# Designing a minibinder against a bacterial PaaI family thioesterase

The target is a bacterial PaaI family thioesterase: MSDKRTGPFWDMIEGRIPAPAAAQLLGWKLLDVDPEAGKIRVQFGGTEQFLNPAGTIQGGLLSAMLDDTMGPAAVAFLGGSRLVQTLELKVNFIRPGKVGLIFGEGRVLHHGRNIMFLEGTLKNPDAEIIATGTATARILPVA

The starting minibinder is: MTLLERARARATDDQWAVIRELADVIEELEREVDEDEELDDEEKQAEREYLAQDLLDAIEFALR

The predicted pose of the binder on its target:
């Protein structure tokens, strides 16, 4: 049987290694991935520890959720073993994030040899957009 | 006029900051190619051409 899904990303998804600490903090879970299309769906847990004084999730934490949506899309697109390094992350905040589930949708827009261009969206359980983002990432060499 | 000089003339300050940062990353990769003792001259030239295309792509996305 051909094992086309090897490497740290797939090891994490299949429970062979733990998720990174930042992903655990955010409550990251994979919902769906299409590596060939460069698309991913994930979920996060918004907790009361993330709230700003207005009682909504701090924008920096929403930005971290977007980065943890787009980065895994890139890693999966590359086969699951090549890392990427975020170089630029631009976020638009559209609606307040609330305590509870937050869903991320990410995709690879374009890639060159060394640079990837990514987009992502965060949505609430009613499928309303909370935030959108774009990112540029460096594709790291195979070790 | 270089590609980066033309990009500077057309970019807003915010767009230029992104372009300058990505160009710096590409310049470092070019130095790594130049110093890679496992690449021959044809391989180095091919890698430089990929990096030039990466720069064009970076400028295109930053100006969108």
């Amino acid at each position: 049987m051909s094992d086309k899904r090897t490497g740290p990303f797939w090891d994490m998804i299949e429970g062979r290694i733990p998720a990174p600490a930042a992903a655990q903090l955010l409550g990251w879970k994979l919902l769906d991935v299409d590596p060939e299309a460069g698309k991913i769906r994930v979920q996060f847990g918004g907790t009361e520890q993330f709230l700003n004084p207005a009682g909504t999730i701090q924008g920096g934490l929403l930005s971290a959720m977007l980065d943890d949506t787009m980065g895994p899309a890139a890693v999966a697109f590359l086969g699951g073993s090549r890392l990427v390094q975020t170089l630029e992350l631009k976020v638009n905040f559209i609606r307040p994030g609330k305590v509870g589930l937050i869903f991320g949708e990410g995709r690879v827009l374009h890639h060159g040899r060394n640079i990837m261009f990514l987009e992502g969206t965060l949505k609430n359980p009613d499928a309303e957009i909370i935030a959108t983002g774009t990112a540029t990432a460096r594709i790291l060499p195979v070790a | 006029m270089t590609l980066l000089e033309r990009a500077r003339a057309r970019a807003t300050d915010d767009q230029w900051a992104v372009i300058r940062e990505l160009a710096d990353v590409i310049e470092e990769l070019e130095r790594e190619v130049d110093e890679d003792e496992e690449l021959d001259d044809e391989e180095k030239q091919a890698e430089r051409e990929y990096l030039a295309q990466d720069l064009l792509d970076a400028i295109e996305f930053a100006l969108r």

All structures and binding outcomes here are a model's in silico predictions, not measurements.

## Binder helix 2 and the target's strands

Trial 1 makes two swaps on binder helix 2, V18→S + L29→I. V18 lies against target E88, and L29 against target N114. The pair outperforms the starting design in silico and becomes the parent, the best design so far, on which new swaps are made. S18 hydrogen bonds to target E88 and K90, while I29 touches target N114 and R138. Binder E21 also ends up near the like charge of target E88. A hydroxyl plausibly suits charged neighbors better than valine does, but this trial cannot divide the credit.

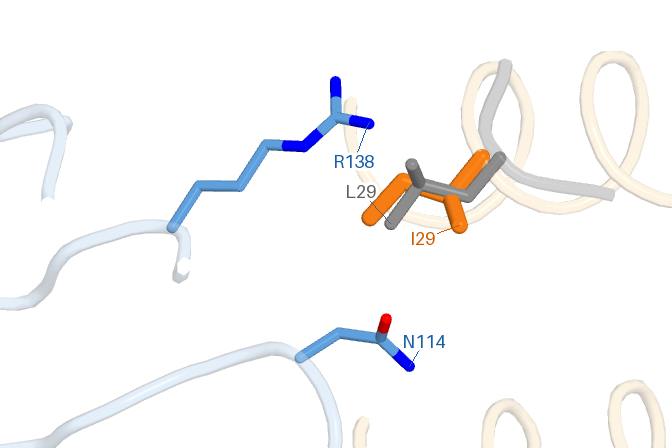
Binder L29→I beside target N114 and R138, with the old side chain gray, the new one orange and target residues blue. Dashes in these pictures mark polar contacts in a single prediction; some don't hold up in repeat predictions, and the text doesn't count them.

Trial 2, I29→Q, replaces the isoleucine resting on target N114 and R138. Predicted affinity falls sharply. The binder can no longer be placed reliably, so there are no new contacts to read. The site may prefer a hydrophobic side chain, such as leucine or isoleucine, to a flexible polar amide.

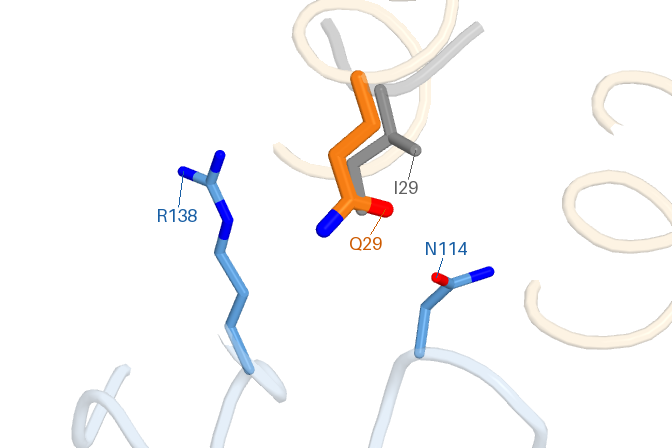
Binder I29→Q with target N114 and R138.

## Binder helix 3 and the target's loop

Trial 3 is D54→S. On helix 3, D54 hydrogen bonds to target N114 and the backbone of target R113, both in a loop, and packs against target N114 and I115. The variant ranks far worse than the parent, and its binding mode is uncertain. Serine is shorter and uncharged, so it probably cannot reproduce the carboxylate's hydrogen bonds.

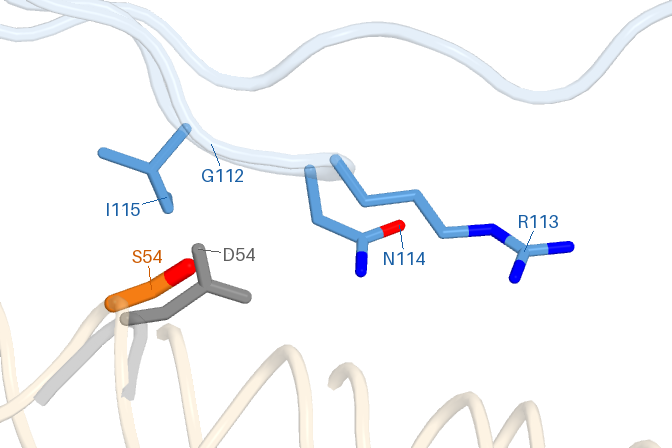
Binder D54→S with target G112, R113, N114 and I115.

Trial 4 combines Y50→R + F61→Y. Y50 leans on target R113, and F61 on target L109, F117 and T136. The combination is computed to be strongly unfavorable and yields no trustworthy complex. Arginine could repel target R113, and tyrosine could push a hydroxyl into a largely nonpolar patch. Either or both may be responsible.

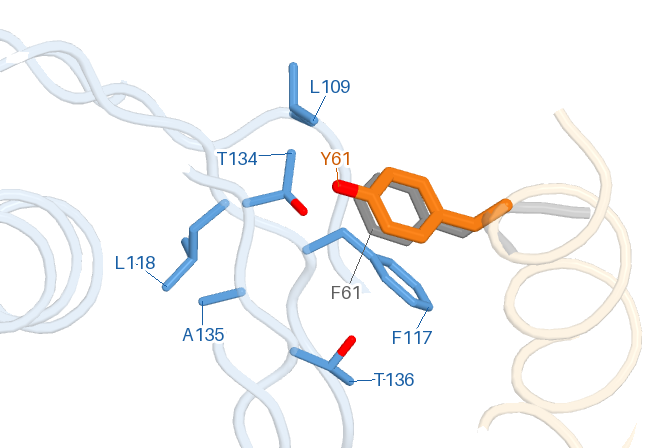
Binder F61→Y at the target patch that includes L109, F117 and T136.

## Polar and nonpolar contacts across both helices

In trial 5, E32→M changes a helix 2 glutamate that forms a salt bridge with target R138. The swap is predicted to be harmful. M32 only grazes that arginine, and the lost charge pairing is the likely cost.

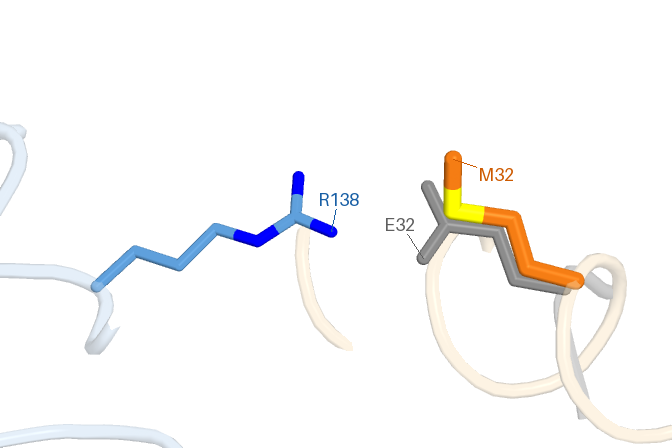
Binder E32→M next to target R138.

Trial 6 is L22→I + D57→I. L22, on helix 2, contacts target L87 and T136. D57, on helix 3, hydrogen bonds to target H110 and lies against both it and target F117. This design underperforms the parent in silico. I22 retains only target T136, I57 keeps the packing without the hydrogen bond, and binder D54 stops packing against target N114. Any of these losses could contribute.

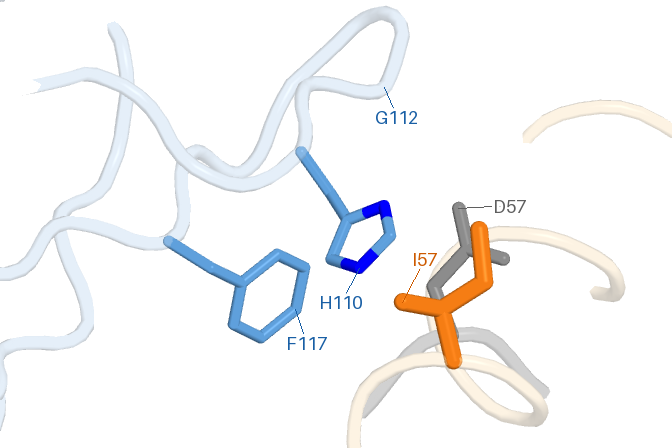
Binder D57→I with target H110, G112 and F117.

Trial 7 pairs S18→R + Y50→E. In the parent, S18 hydrogen bonds to target E88 and K90, and Y50 rests on target R113. Predicted affinity falls, and no dependable binding geometry emerges. On paper, each new charge complements a target neighbor, E88 or R113. Arginine may nevertheless be too bulky at binder position 18, or the tyrosine ring may be worth more than a possible salt bridge.

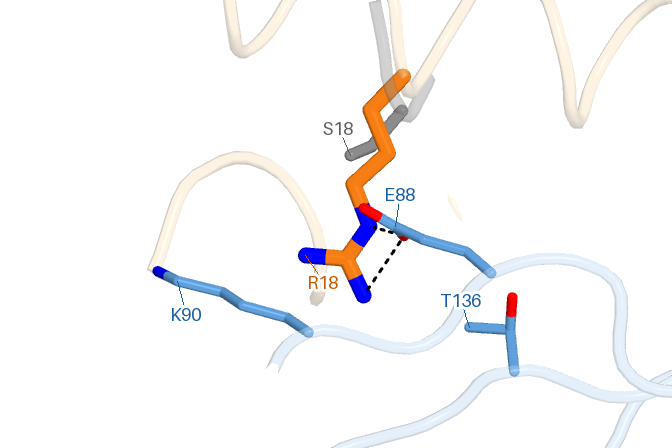
Binder S18→R with target E88, K90 and T136.

Trial 8 makes D57→F + F61→L. D57 supplies the hydrogen bond to target H110 and touches target F117, while F61 covers target L109, F117 and T136. The pair ranks worse than the parent, with its placement on the target left in doubt. Removing a hydrogen bond acceptor at 57 and an aromatic ring at 61 are both plausible causes.

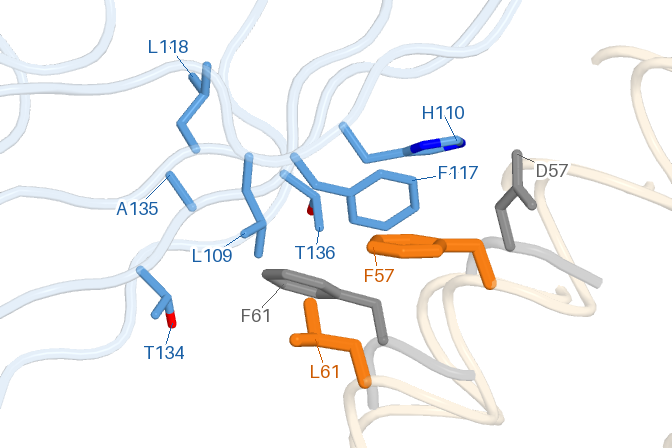
Binder D57→F + F61→L with target residues including L109, H110, F117 and T136.

## Around target N114 and E88

Trial 9, D54→T, returns to the aspartate that hydrogen bonds to the target loop at R113 and N114. Predicted affinity drops steeply, and the model cannot settle on a bound arrangement. Like serine, threonine offers a short, neutral side chain, which suggests that a hydroxyl cannot stand in for this carboxylate.

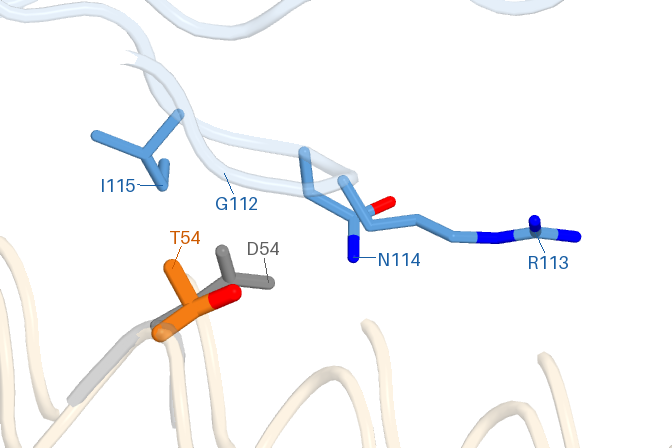
Binder D54→T, with the variant laid onto the parent's pose, beside target G112, R113, N114 and I115.

In trial 10, L51→I alters a helix 3 leucine that touches target N114. The swap is predicted to be harmless but brings no clear gain, so the parent stays. I51 only brushes target N114, and binder F61 picks up a contact with target H110. The exact branching at position 51 seems to matter little.

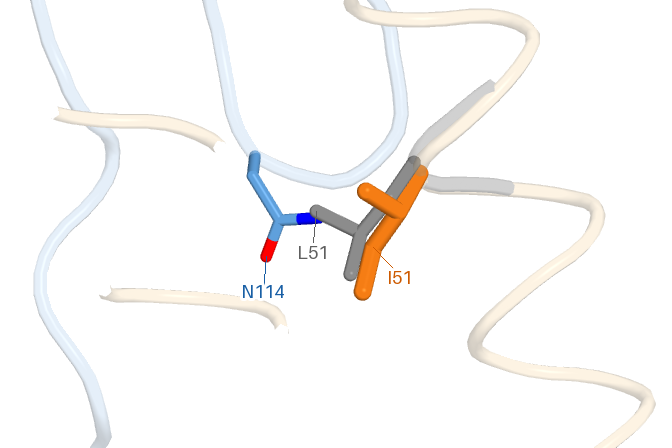
Binder L51→I next to target N114.

Trial 11 is E21→F, at the helix 2 glutamate close to target E88. Predicted affinity rises, and this design becomes the parent. F21 packs against target L87 and E88. The swap probably helps in two ways, by removing repulsion between negative charges and by laying a nonpolar ring on the target's strand.

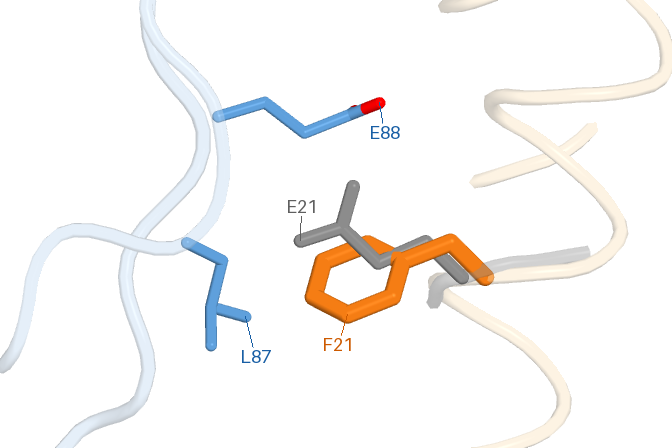
Binder E21→F with target L87 and E88.

Trial 12 combines L51→T + D54→Q. In the current parent, L51 makes only marginal contact with target N114, while D54 hydrogen bonds to the target's R113 backbone and N114. The variant underperforms by a wide margin in silico. T51 has no lasting contact with the target. Q54 hydrogen bonds to target N114 and to the backbone of target N114 and I115, and binder I26, E47 and F61 gain packing against target I115, R113 and A135, respectively. These contacts do not explain so large a loss, although glutamine, like serine and threonine, lacks aspartate's charge.

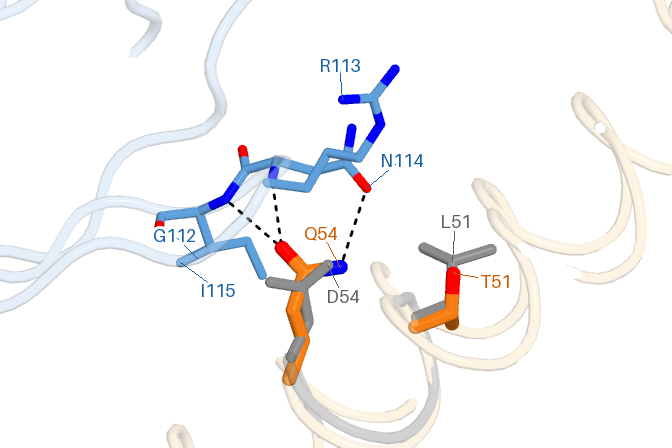
Binder L51→T + D54→Q with target G112, R113, N114 and I115.

Trial 13, S18→A, replaces the serine that hydrogen bonds to target E88. The change is computed to be unfavorable. A18 scarcely reaches that glutamate. Since alanine is serine without its hydroxyl, this is a fairly clean indication that the hydrogen bond contributes in the model.

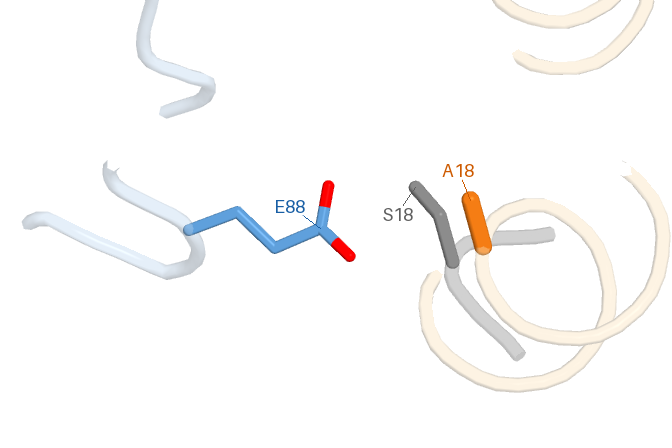
Binder S18→A next to target E88.

## Along both helices and the target's sheet

Trial 14 makes L51→N + F61→V. L51 is just within reach of target N114, and F61 sits on target L109 and F117. The design ranks far below the parent. N51 gains a hydrogen bond to target N114, while binder D54 loses its own to that residue. V61 touches only target F117, which binder A58 now also contacts. Valine may cover too little of the hydrophobic patch, or the new asparagine may compete with D54 for its partner.

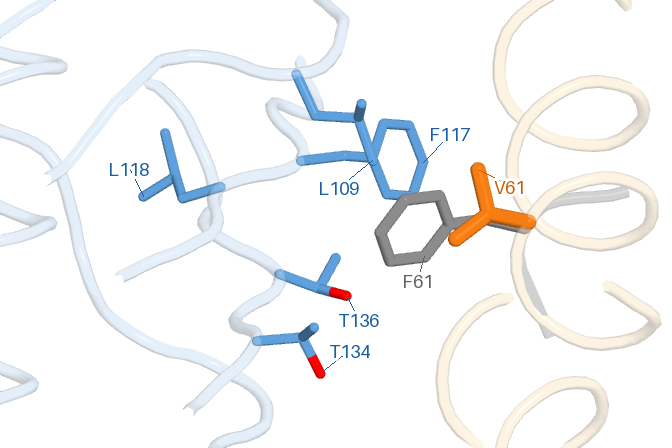
Binder F61→V with target L109, F117, L118, T134 and T136.

Trial 15 is D24→E, at a helix 2 position with no persistent target contact. Predicted affinity is essentially unchanged, and the parent is kept. E24 does not engage the target either, so a slightly longer side chain of the same charge presumably has little to affect.

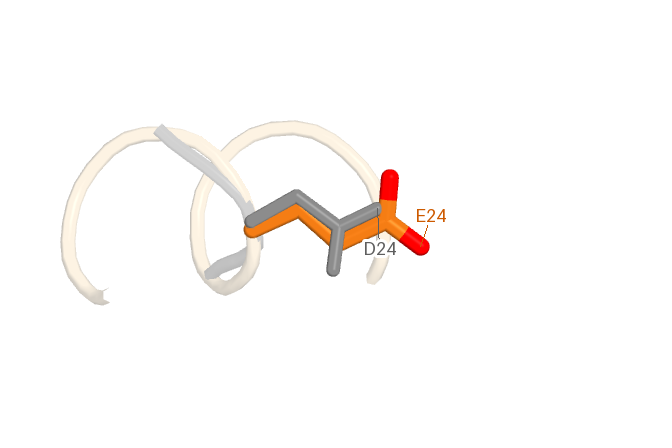
Binder D24→E, with no target residue close enough to be drawn.

Trial 16 pairs L22→H + D41→E. L22 lies against target L87 and T136, whereas D41, on helix 3, has no stable partner on the target. The pair greatly outperforms the parent in silico, and both swaps are kept. H22 packs against target E88 and T136 and hydrogen bonds to the latter, while E41 remains unengaged. Binder A58 gains contact with target F117 and binder F61 with target T134, though binder F21 loses target E88. Histidine is the likelier contributor, since its ring can both pack and hydrogen bond on this partly polar surface, but neither swap is tested alone.

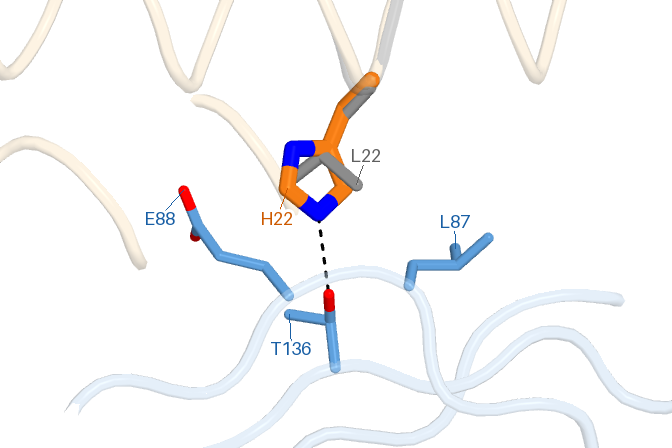
Binder L22→H with target L87, E88 and T136.

## The whole interface

The best design comes from trial 16 and carries V18→S + E21→F + L22→H + L29→I + D41→E. It ranks far better than the starting design, and its interface is predicted with confidence.

Its sequence is: MTLLERARARATDDQWASIRFHADVIEEIEREVDEDEELDEEEKQAEREYLAQDLLDAIEFALR

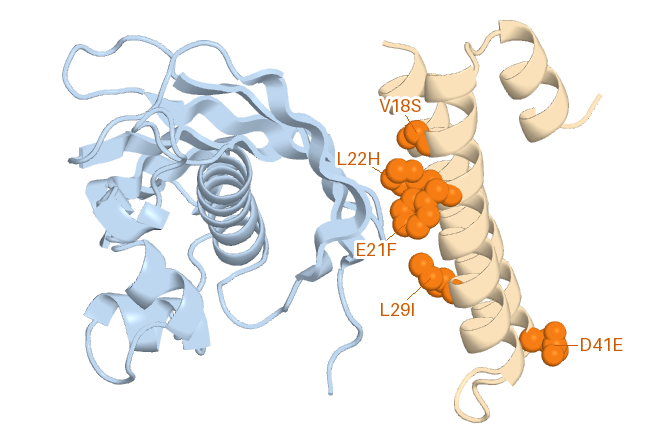
The whole final complex, with the target pale blue, the binder pale orange and side chains that differ from the start as orange spheres.

On binder helix 2, the predictions favor a mix of polar and nonpolar side chains. Position 18 suits a small hydroxyl that reaches target E88, and position 22 appears to suit a ring that hydrogen bonds to target T136. Hydrophobic residues at 21 and 25 cover target L87, another at 29 meets target N114 and R138, and an acid at 32 pairs with that arginine.

On binder helix 3, they favor aspartate at 54 against the target's R113 and N114 loop, since every variant that replaces it ranks far worse. Binder E47 and Y50 meet target R113 with a negative charge and an aromatic ring, binder D57 hydrogen bonds to target H110, and binder A58 and F61 cover the patch around target F117. The preferences at 22, 50, 57 and 61 rest on paired swaps, while 25, 47 and 58 are never varied.

The predictions argue against placing an acid at binder position 21 beside target E88, putting a polar amide at 29, or giving up the hydroxyl at 18, the charge at 32 or the aspartate at 54. Less certainly, they also disfavor charged replacements for binder Y50, nonpolar ones for D57, and smaller or more polar ones for F61.